An antibody against a charged helical surface

A surface crowded with both positive and negative charges is an awkward thing to bind. Its lysines, arginines and glutamates are comfortable in water, so an antibody that covers them must offer suitable partners while also fitting around the aromatic and aliphatic side chains between them. That is the problem posed by this helical site on an HTH marR-type domain-containing protein from Aliarcobacter.

The target sequence is: METKKISICHCTNMRQISRKITNIYDEFLKPSNLNVTQYSLLSNLKRVQPIKMNDFSKVVKLDRTTLVRNLKPLINLSLIEIKSIDKSKAQLLELSQKGIELQNEGYKYWQKAQEYIEQTINHAELEIFYTIVKKMESLEIPKERN

The starting antibody Fv is: VH: QVQLQESGPGLVKPSETLSLTCTVSGFLDLYFPYHWVRQAPGKGLEWLGVIDDFEVTDYNTPFTSRLTISVDTSKNQFSLKLSSVTAADTAVYYCARQFSTPIDHWGQGTLVTVSS VL: EIVLTQSPDFQSVTPKEKVTITCRASQSNDLSVHWYQQKPDQSPKLLIKHTSTLFSGIPSRFSGSGSGTDFTLTINSLEAEDAATYYCQQDFDDHSTFGQGTKLEIK

Predicted starting complex, target first:
């Protein structure tokens, strides 16, 4: 039996948990041929579409450069469409029919991953975790004094 | 612990708009979707719709032309408006919070009667 | 639209008996259903989430099962306080529907 020690470093703990949970969700999503990052992009786009690129970056909390890089494979697979507004330089993102179908398939596996986590972490613990996430999201990089 | 409280007129005349407000105790956090569900006297639960963190709404099909769900974060409230009501809209109206997937908290409900 | 049909609509039951309530979905999308209890003049209360997961604070005599289109709520050794109306709910893609309800009364 191996005893695992939790780090005293908050950053290390968060990074290790993030990798672990990502791997768990990727495993549940394998039958859909999506990883959790791709599933999340399709799912959020389905919820908020049609949407401009800059607004979608706020929804998924990625800077525009990172979002464009992550969307490129999905556009190349014809899962996401970009439509131009006729009088605007703005581009609208929308799922294709193939994208909708693949997101619907992935939802079933994503739901099983959610249920798996909730077998280990009860409702009260999840509420506390949500509170911690909100507090951490509000943190700002401290300004240097010069 | 979250608490939800419905408020609004208990009597609404036919053809008018039914308007209800749900006040969330503490802080209204739109990370959670919020629902409206109603129950006619002696009948079952009927889902009306939901609003989420970007004020995106989804409505039960029979209500898409009459129903509006909105939010006012400055007052920790979200609201229901149902236009052109009839006696068939007489019901207890519940607001509810979705946490993760299921509804985990319900308001106490408020009876709205549609009558002349 | 996914329609949920519960069975039975009404059942008169004796304490200590096992009670089974079914919920049938009109479509099989590998749904999960949630179960709610509503006592007279009260708000609904979550019993079972994700088909089979007991919600916090709910007695272990309640259990859920099912897959595909067929789902079941079971009360092992019914107690008098379990007299209530029970609803199943599906929320696939955040678009929800409820079953019509099953009323349990104590003999």
């Amino acid at each position: 039996m191996e005893t695992k020690k939790i780090s005293i470093c908050h950053c290390t703990n968060m990074r290790q948990i993030s990798r672990k949970i990502t791997n768990i969700y990727d495993e549940f999503l394998k039958p859909s041929n999506l990883n959790v990052t791709q599933y999340s992009l399709l799912s959020n786009l389905k919820r908020v579409q049609p949407i401009k690129m800059n607004d979608f970056s706020k929804v998924v909390k990625l800077d525009r450069t990172t979002l464009v890089r992550n969307l490129k494979p999905l556009i190349n697979l014809s899962l996401i469409e970009i439509k131009s507004i006729d009088k605007s330089k703005a581009q609208l993102l929308e799922l294709s029919q193939k994208g909708i179908e693949l997101q619907n398939e992935g939802y079933k596996y994503w739901q099983k991953a959610q249920e798996y986590i909730e077998q280990t972490i009860n409702h009260a613990e999840l509420e506390i975790f949500y509170t911690i996430v909100k507090k951490m999201e509000s943190l700002e990089i401290p300004k240097e004094r010069n | 612990q979250v608490q939800l409280q419905e408020s609004g007129p208990g009597l609404v005349k036919p053809s008018e708009t039914l308007s209800l407000t749900c006040t969330v105790s503490g802080f209204l956090d739109l990370y959670f979707p919020y629902h409206w569900v109603r129950q006619a006297p002696g009948k079952g639960l009927e889902w009306l719709g939901v609003i989420d963190d970007f004020e995106v709404t989804d409505y039960n099909t029979p209500f898409t032309s009459r129903l509006t769900i909105s939010v006012d974060t400055s007052k920790n409230q979200f609201s229901l408006k149902l236009s052109s009501v009839t006696a068939a809209d007489t019901a207890v109206y519940y607001c509810a919070r979705q946490f993760s997937t299921p509804i985990d908290h319900w308001g106490q409900g408020t009876l709205v009667t549609v009558s002349s | 639209e996914i329609v949920l049909t519960q069975s039975p609509d009404f059942q008169s039951v004796t304490p200590k008996e096992k009670v089974t309530i079914t919920c049938r979905a009109s479509q099989s999308n590998d749904l999960s259903v949630h179960w709610y209890q509503q006592k007279p003049d009260q708000s609904p209360k979550l019993l079972i989430k994700h088909t089979s997961t007991l919600f916090s604070g709910i007695p272990s005599r309640f259990s859920g099962s099912g897959s595909g289109t067929d789902f079941t709520l079971t009360i092992n050794s019914l107690e008098a306080e379990d007299a209530a109306t029970y609803y199943c709910q599906q929320d696939f893609d955040d678009h929800s529907t409820f079953g019509q309800g099953t009323k349990l009364e104590i003999k």

Every structure and binding effect described here, however believable, is computed and has not been measured. Numbering runs sequentially along each chain, without a standard antibody scheme. Antibody residues are labelled heavy or light, and all others belong to the target. Each trial is compared with the working design, the best variant up to that point.

Trial 1 makes light p.Asp30Ile in CDR-L1, where the aspartate rests against target Lys108. Predicted affinity is about the same, so the edit is left out. The isoleucine finds no lasting partner, neighbouring light Leu31 settles against Lys108 and Gln111, and heavy Tyr31 loses its hydrogen bond to Glu137. These shifts may roughly cancel.

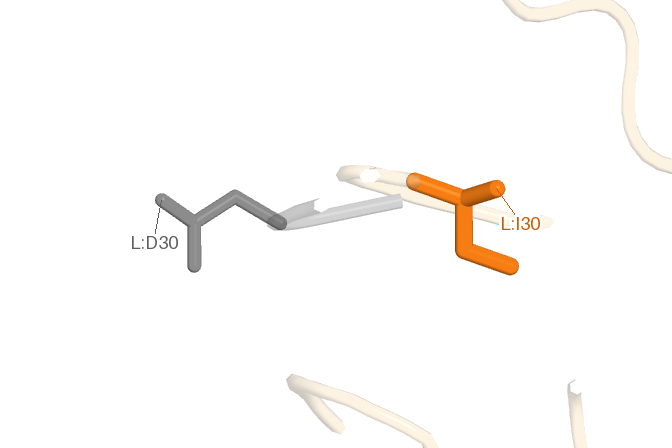
Light p.Asp30Ile is shown with the old binder laid onto the new pose, the old side chain gray and the new one orange, with no target residue (blue in close-ups) near enough to draw. Here and below, any dashes link polar atoms that lie close in one sampled model; the text follows the consensus of the predictions, so the two can differ.

Trial 2 tests heavy p.Phe99His in CDR-H3. The phenylalanine lies against target His123, Leu126 and Glu127. Predicted affinity falls sharply, and the phenylalanine stays. The variant cannot be placed reliably on the target, so its contacts are unknown. A smaller, more polar ring is probably a poor cover for the patch around Leu126.

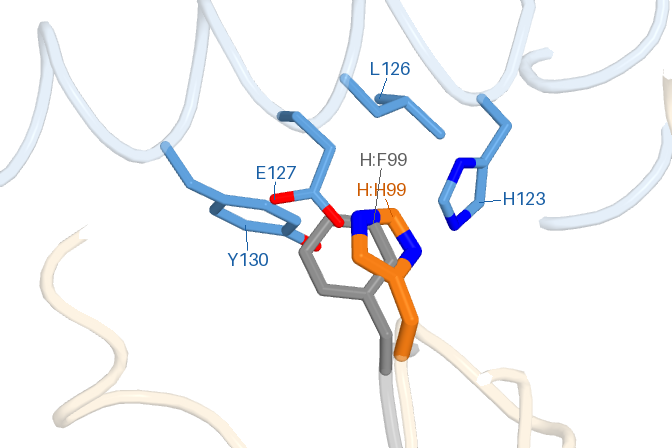
Heavy p.Phe99His is shown with target His123, Leu126, Glu127 and Tyr130.

In trial 3, heavy p.Asp53Ser replaces a CDR-H2 aspartate that forms a salt bridge with target Arg47. Predicted affinity falls, and the edit is dropped. No dependable binding geometry emerges. Serine is short and neutral, which suggests that this version of the antibody relies on the charge it presents to Arg47.

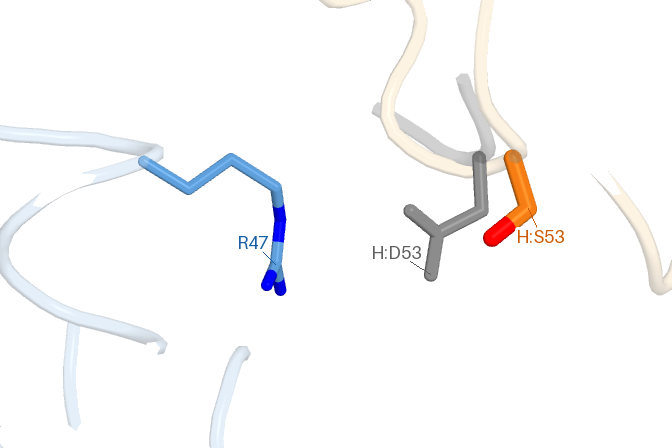
Heavy p.Asp53Ser is shown beside target Arg47.

Trial 4 brings heavy p.Pro33Ser to CDR-H1, at a proline with no persistent target contact. The result is a large fall in predicted affinity, so the proline remains. The modelled complex is uncertain, and direct contacts do not explain the loss. Proline restricts the backbone and may hold the adjacent heavy Tyr31 and Phe32 in position.

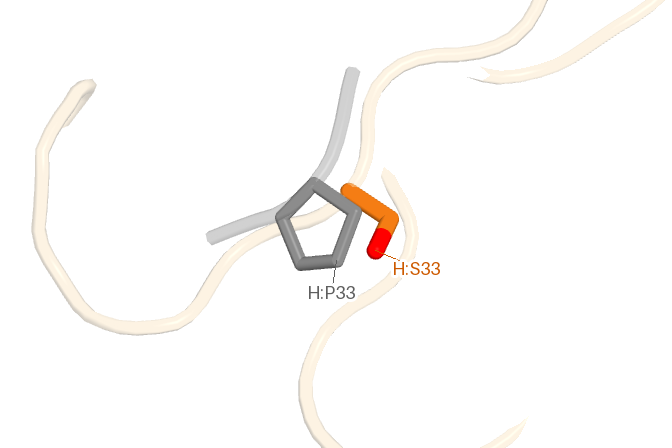
Heavy p.Pro33Ser is shown with no target residue close enough to draw.

Trial 5 makes heavy p.Phe54Leu in CDR-H2, where the ring leans on target Val59. Predicted affinity rises, and the edit joins the working design. Leucine keeps the Val59 contact and also meets Arg47, while light Asp91 gains a backbone hydrogen bond to Tyr107. A compact, branched side chain may fit between the valine and the arginine's hydrocarbon stem better than a flat ring.

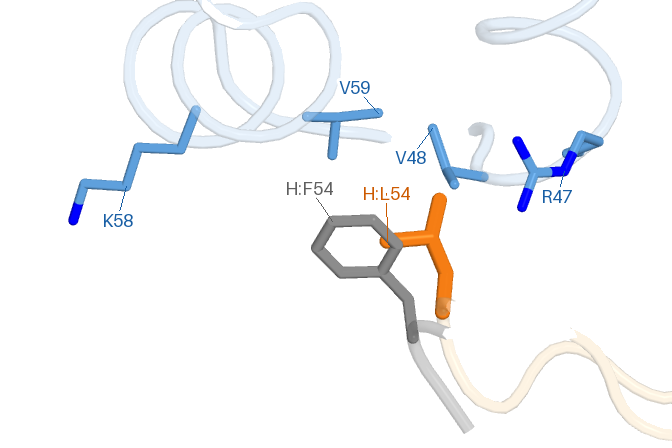
Heavy p.Phe54Leu is shown among target Arg47, Val48, Lys58 and Val59.

Trial 6 tries heavy p.Ser100Lys in CDR-H3, at a serine that hydrogen-bonds to target Glu118. Predicted affinity falls steeply, and the serine is retained. There is no trustworthy structure to inspect. Lysine would seem to complement a glutamate, but the likely difficulty is room, since a long charged chain may not fit where a small hydroxyl does.

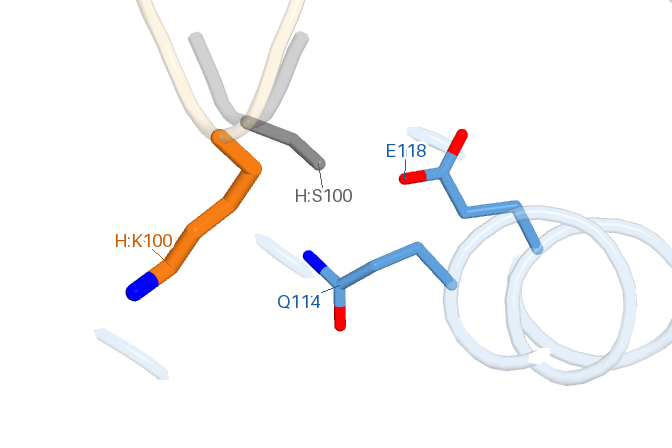
Heavy p.Ser100Lys is shown with target Gln114 and Glu118.

Trial 7 returns to the CDR-H2 aspartate paired with target Arg47, this time with heavy p.Asp53Trp. Predicted affinity falls, leaving the working design as it is. The tryptophan makes no stable contact with the target. Small and large neutral replacements have now both cost something, which points to the missing charge as the cause in this setting.

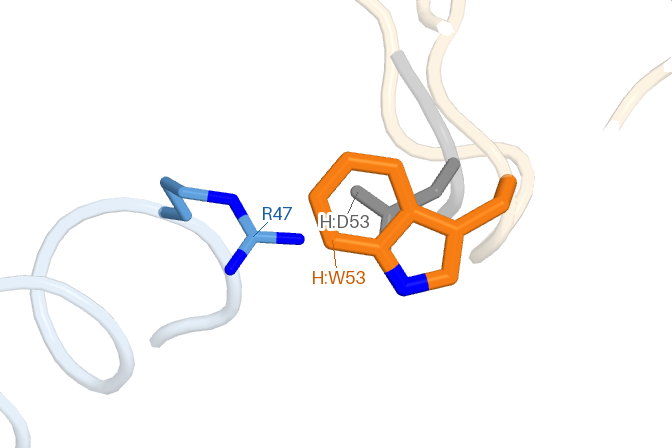
Heavy p.Asp53Trp is shown beside target Arg47.

In trial 8, heavy p.Leu54Tyr replaces the CDR-H2 leucine that touches target Arg47 and Val59. A fall in predicted affinity keeps the leucine in place. Tyrosine holds both contacts and even adds a hydrogen bond to the Val59 backbone, but the backbone bond from light Asp91 to Tyr107 disappears. That bond is also absent with phenylalanine here, so an aromatic ring may shift how the whole antibody sits.

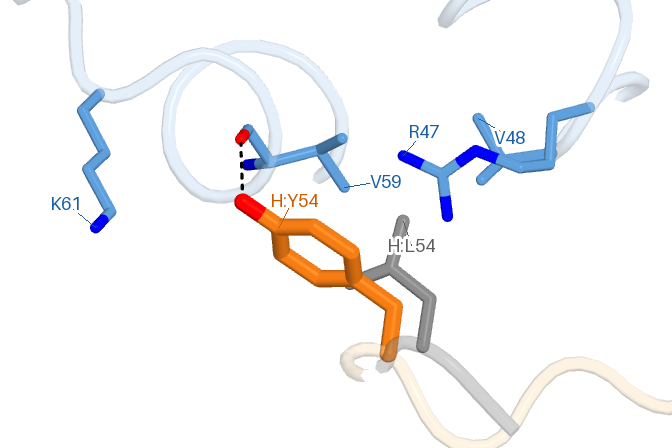
Heavy p.Leu54Tyr is shown among target Arg47, Val48, Val59 and Lys61.

Trial 9 tests heavy p.Arg97Tyr at the base of CDR-H3, where the arginine forms a salt bridge with target Glu127. Predicted affinity falls a long way, and the edit is discarded. The variant's position on the target is unresolved. Arginine probably does double duty, pairing with Glu127 and easing the repulsion between that glutamate and nearby heavy Asp104, and a neutral tyrosine offers no charge for either job.

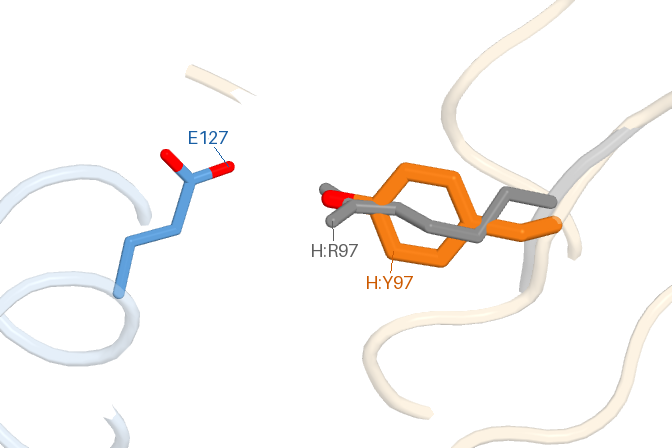
Heavy p.Arg97Tyr is shown beside target Glu127.

Trial 10 makes light p.Asp91Gln in CDR-L3, at the residue whose backbone hydrogen-bonds to target Tyr107. Predicted affinity rises sharply, and the edit is carried forward. The backbone bond persists, and the gains appear elsewhere: the heavy Phe27 backbone bonds to Lys134, heavy Leu28 meets Tyr130, and heavy Thr101 meets Trp110. The local contact alone does not explain so large a change. One possibility is that removing a charge with no target partner lets the antibody settle closer.

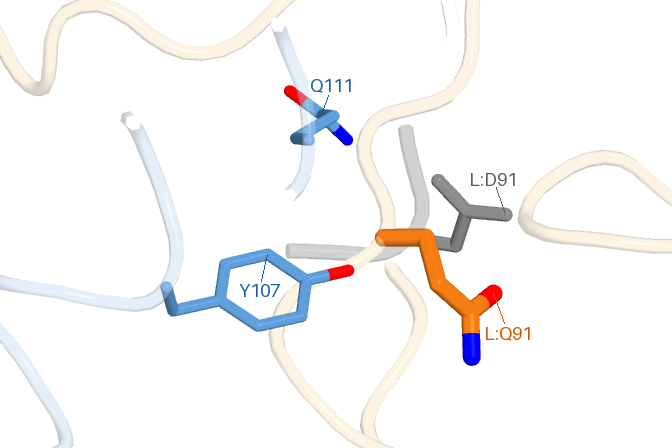
Light p.Asp91Gln is shown with target Tyr107 and Gln111.

Trial 11 combines heavy p.Asp104Asn in CDR-H3 with light p.Leu31Val in CDR-L1. The aspartate touches and hydrogen-bonds to target His123, though it lies near the like charge of Glu127, and the leucine rests on Tyr107 and Lys108. Predicted affinity falls, and neither edit is kept. Asparagine only grazes His123, and valine scarcely reaches Lys108. Also lost are the heavy Phe27 backbone bond to Lys134, the heavy Leu28 contact with Tyr130, and a hydrogen bond from heavy Ser100 to Gln114. The looser fit seems to outweigh any relief from repulsion, but the cost cannot be assigned to either edit alone.

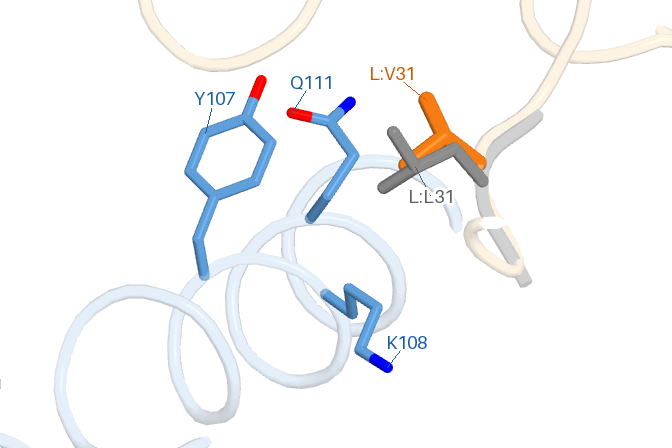
Light p.Leu31Val is shown with target Tyr107, Lys108 and Gln111.

Trial 12 pairs heavy p.Pro102Tyr in CDR-H3 with light p.Asp94Glu in CDR-L3. Neither original residue is in regular contact with the target. Predicted affinity rises, and both edits enter the working design. Tyrosine lies against Glu118 and hydrogen-bonds to it, while the glutamate forms a salt bridge with Arg47. Heavy Thr101 also gains contact with Gln111, although heavy Phe99 leaves Glu127 and light Asp93 loses a backbone bond to Tyr107. Both new side chains reach farther than the old ones, and either or both could account for the gain.

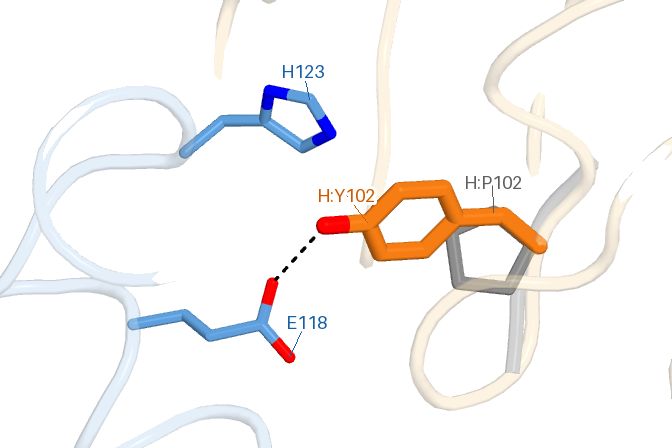
Heavy p.Pro102Tyr is shown with target Glu118 and His123.

In trial 13, heavy p.Tyr31Phe removes the hydroxyl from a CDR-H1 tyrosine that leans on target Lys134 and hydrogen-bonds to Glu137. Predicted affinity holds level, and the tyrosine stays. Phenylalanine lacks the hydrogen bond and only brushes Lys134, while heavy Phe99 regains Glu127 and light Leu31 meets Gln111. The bond to Glu137 may be worth little because water can take its place.

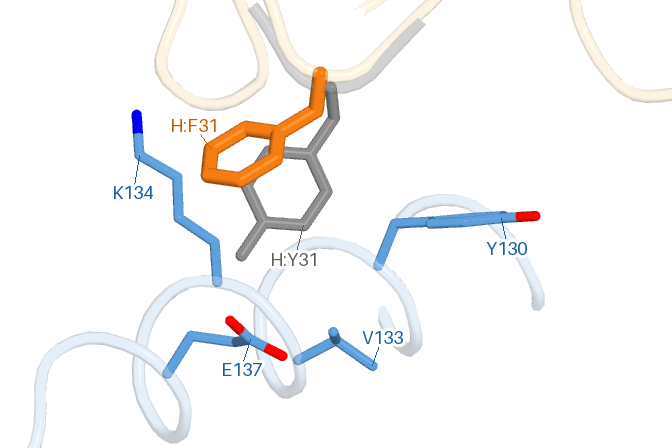
Heavy p.Tyr31Phe is shown with target Tyr130, Val133, Lys134 and Glu137.

Trial 14 applies heavy p.Asp53Trp to the current working design, in which the aspartate still pairs with target Arg47. This time predicted affinity hardly moves, and the edit is not adopted. Tryptophan makes only glancing contact with Arg47, and heavy Leu54 parts from that arginine, while heavy Phe99 picks up Glu127 and heavy Tyr102 picks up His123. Light Glu94 now gives Arg47 another acidic partner, which may make the aspartate more dispensable, though other residues have also changed since trial 7.

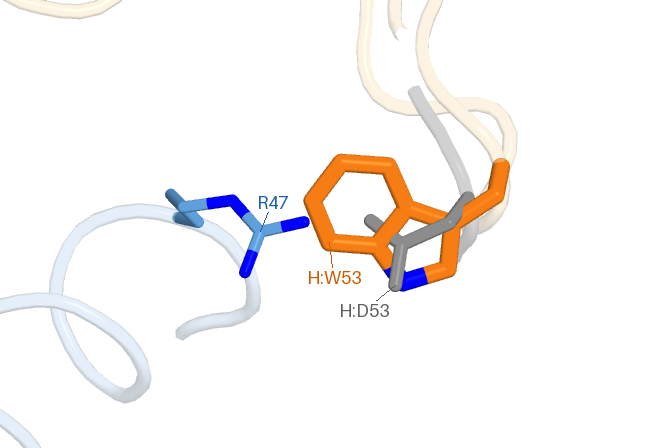
Heavy p.Asp53Trp is shown next to target Arg47.

Trial 15 tries heavy p.Tyr31Ile, replacing the CDR-H1 ring that contacts target Lys134 and Glu137. There is no clear change in predicted affinity, so the working design stands. Isoleucine just skims Tyr130, and heavy Tyr102 gains contact with His123. Together with the phenylalanine variant, this suggests that neither the hydroxyl nor the ring is essential here.

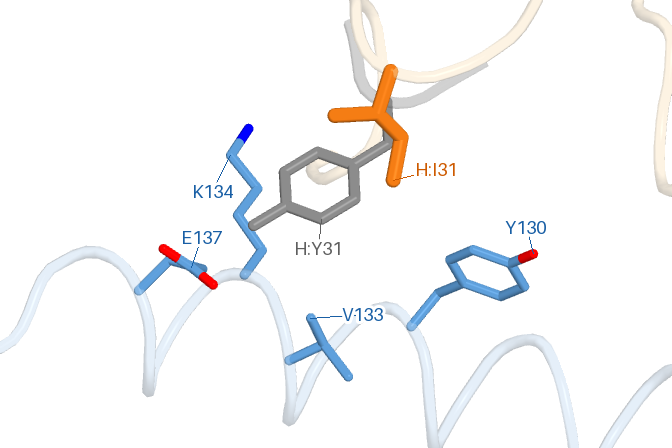
Heavy p.Tyr31Ile is shown with target Tyr130, Val133, Lys134 and Glu137.

Trial 16 makes light p.Leu31Phe in CDR-L1, where the leucine sits against target Tyr107 and Lys108. Predicted affinity stays about where it is, and the leucine is retained. Phenylalanine covers the same residues. Elsewhere, heavy Thr101 gains a hydrogen bond to Gln111 and light Glu94 loses its salt bridge to Arg47. Either hydrophobic side chain appears long enough for this spot.

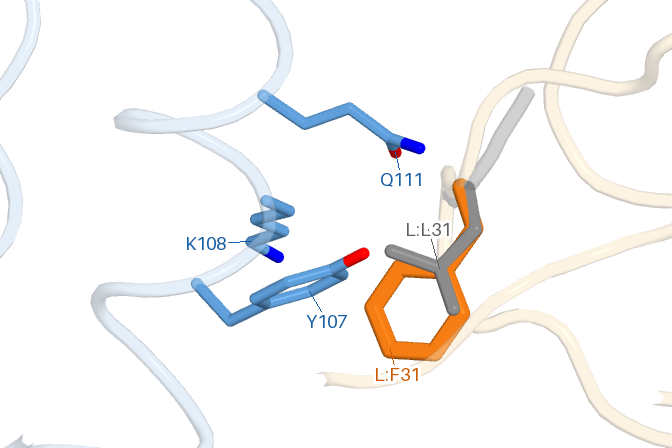
Light p.Leu31Phe is shown with target Tyr107, Lys108 and Gln111.

Trial 17 tests light p.Asn29Asp in CDR-L1, at an asparagine on the fringe of target Lys108. Predicted affinity is essentially unchanged, and the edit is set aside. The aspartate's contact is just as faint, with no salt bridge. The added charge is probably too distant or too exposed to matter.

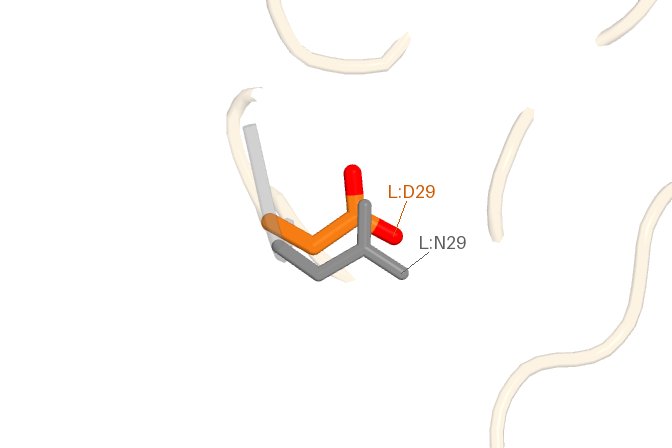
Light p.Asn29Asp is shown with no target residue close enough to draw.

The best design overall is the one from trial 12, carrying heavy p.Phe54Leu, heavy p.Pro102Tyr, light p.Asp91Gln and light p.Asp94Glu. Its predicted affinity is far above that of the start, and its interface is modelled with confidence.

Its sequence is: VH: QVQLQESGPGLVKPSETLSLTCTVSGFLDLYFPYHWVRQAPGKGLEWLGVIDDLEVTDYNTPFTSRLTISVDTSKNQFSLKLSSVTAADTAVYYCARQFSTYIDHWGQGTLVTVSS VL: EIVLTQSPDFQSVTPKEKVTITCRASQSNDLSVHWYQQKPDQSPKLLIKHTSTLFSGIPSRFSGSGSGTDFTLTINSLEAEDAATYYCQQQFDEHSTFGQGTKLEIK

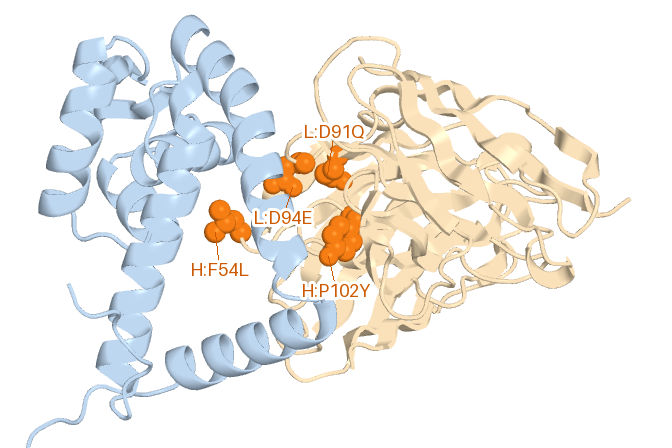
The whole final complex is shown with the target pale blue, the antibody pale orange and the side chains that differ from the start as orange spheres.

Against this target, the predictions favor a CDR-H3 closely matched to the stretch from Gln114 to Tyr130. That means a nonpolar ring at heavy 99 over His123, Leu126 and Tyr130, a positive charge at heavy 97 facing Glu127, and a small hydrogen-bonding residue at heavy 100 beside Gln114 and Glu118. They also favor proline at heavy 33 and neutral glutamine over aspartate at light 91, both probably for indirect effects on the fit.

Around target Arg47, the preference is for acidic partners, supplied by heavy Asp52, heavy Asp53 and light Glu94, with leucine alongside at heavy 54. Light Glu94 and heavy Tyr102, which reaches Glu118, are supported only as a pair. Leucine or phenylalanine serves at light 31 against Tyr107 and Lys108, while heavy 31, light 29 and light 30 tolerate the replacements tried.

The predictions argue against histidine at heavy 99, lysine at heavy 100, tyrosine at heavy 97, serine at heavy 33 and the aromatic rings tried at heavy 54. They also discourage combining asparagine at heavy 104 with valine at light 31, and giving up the charge at heavy 53 while Arg47 has no partner from the light chain.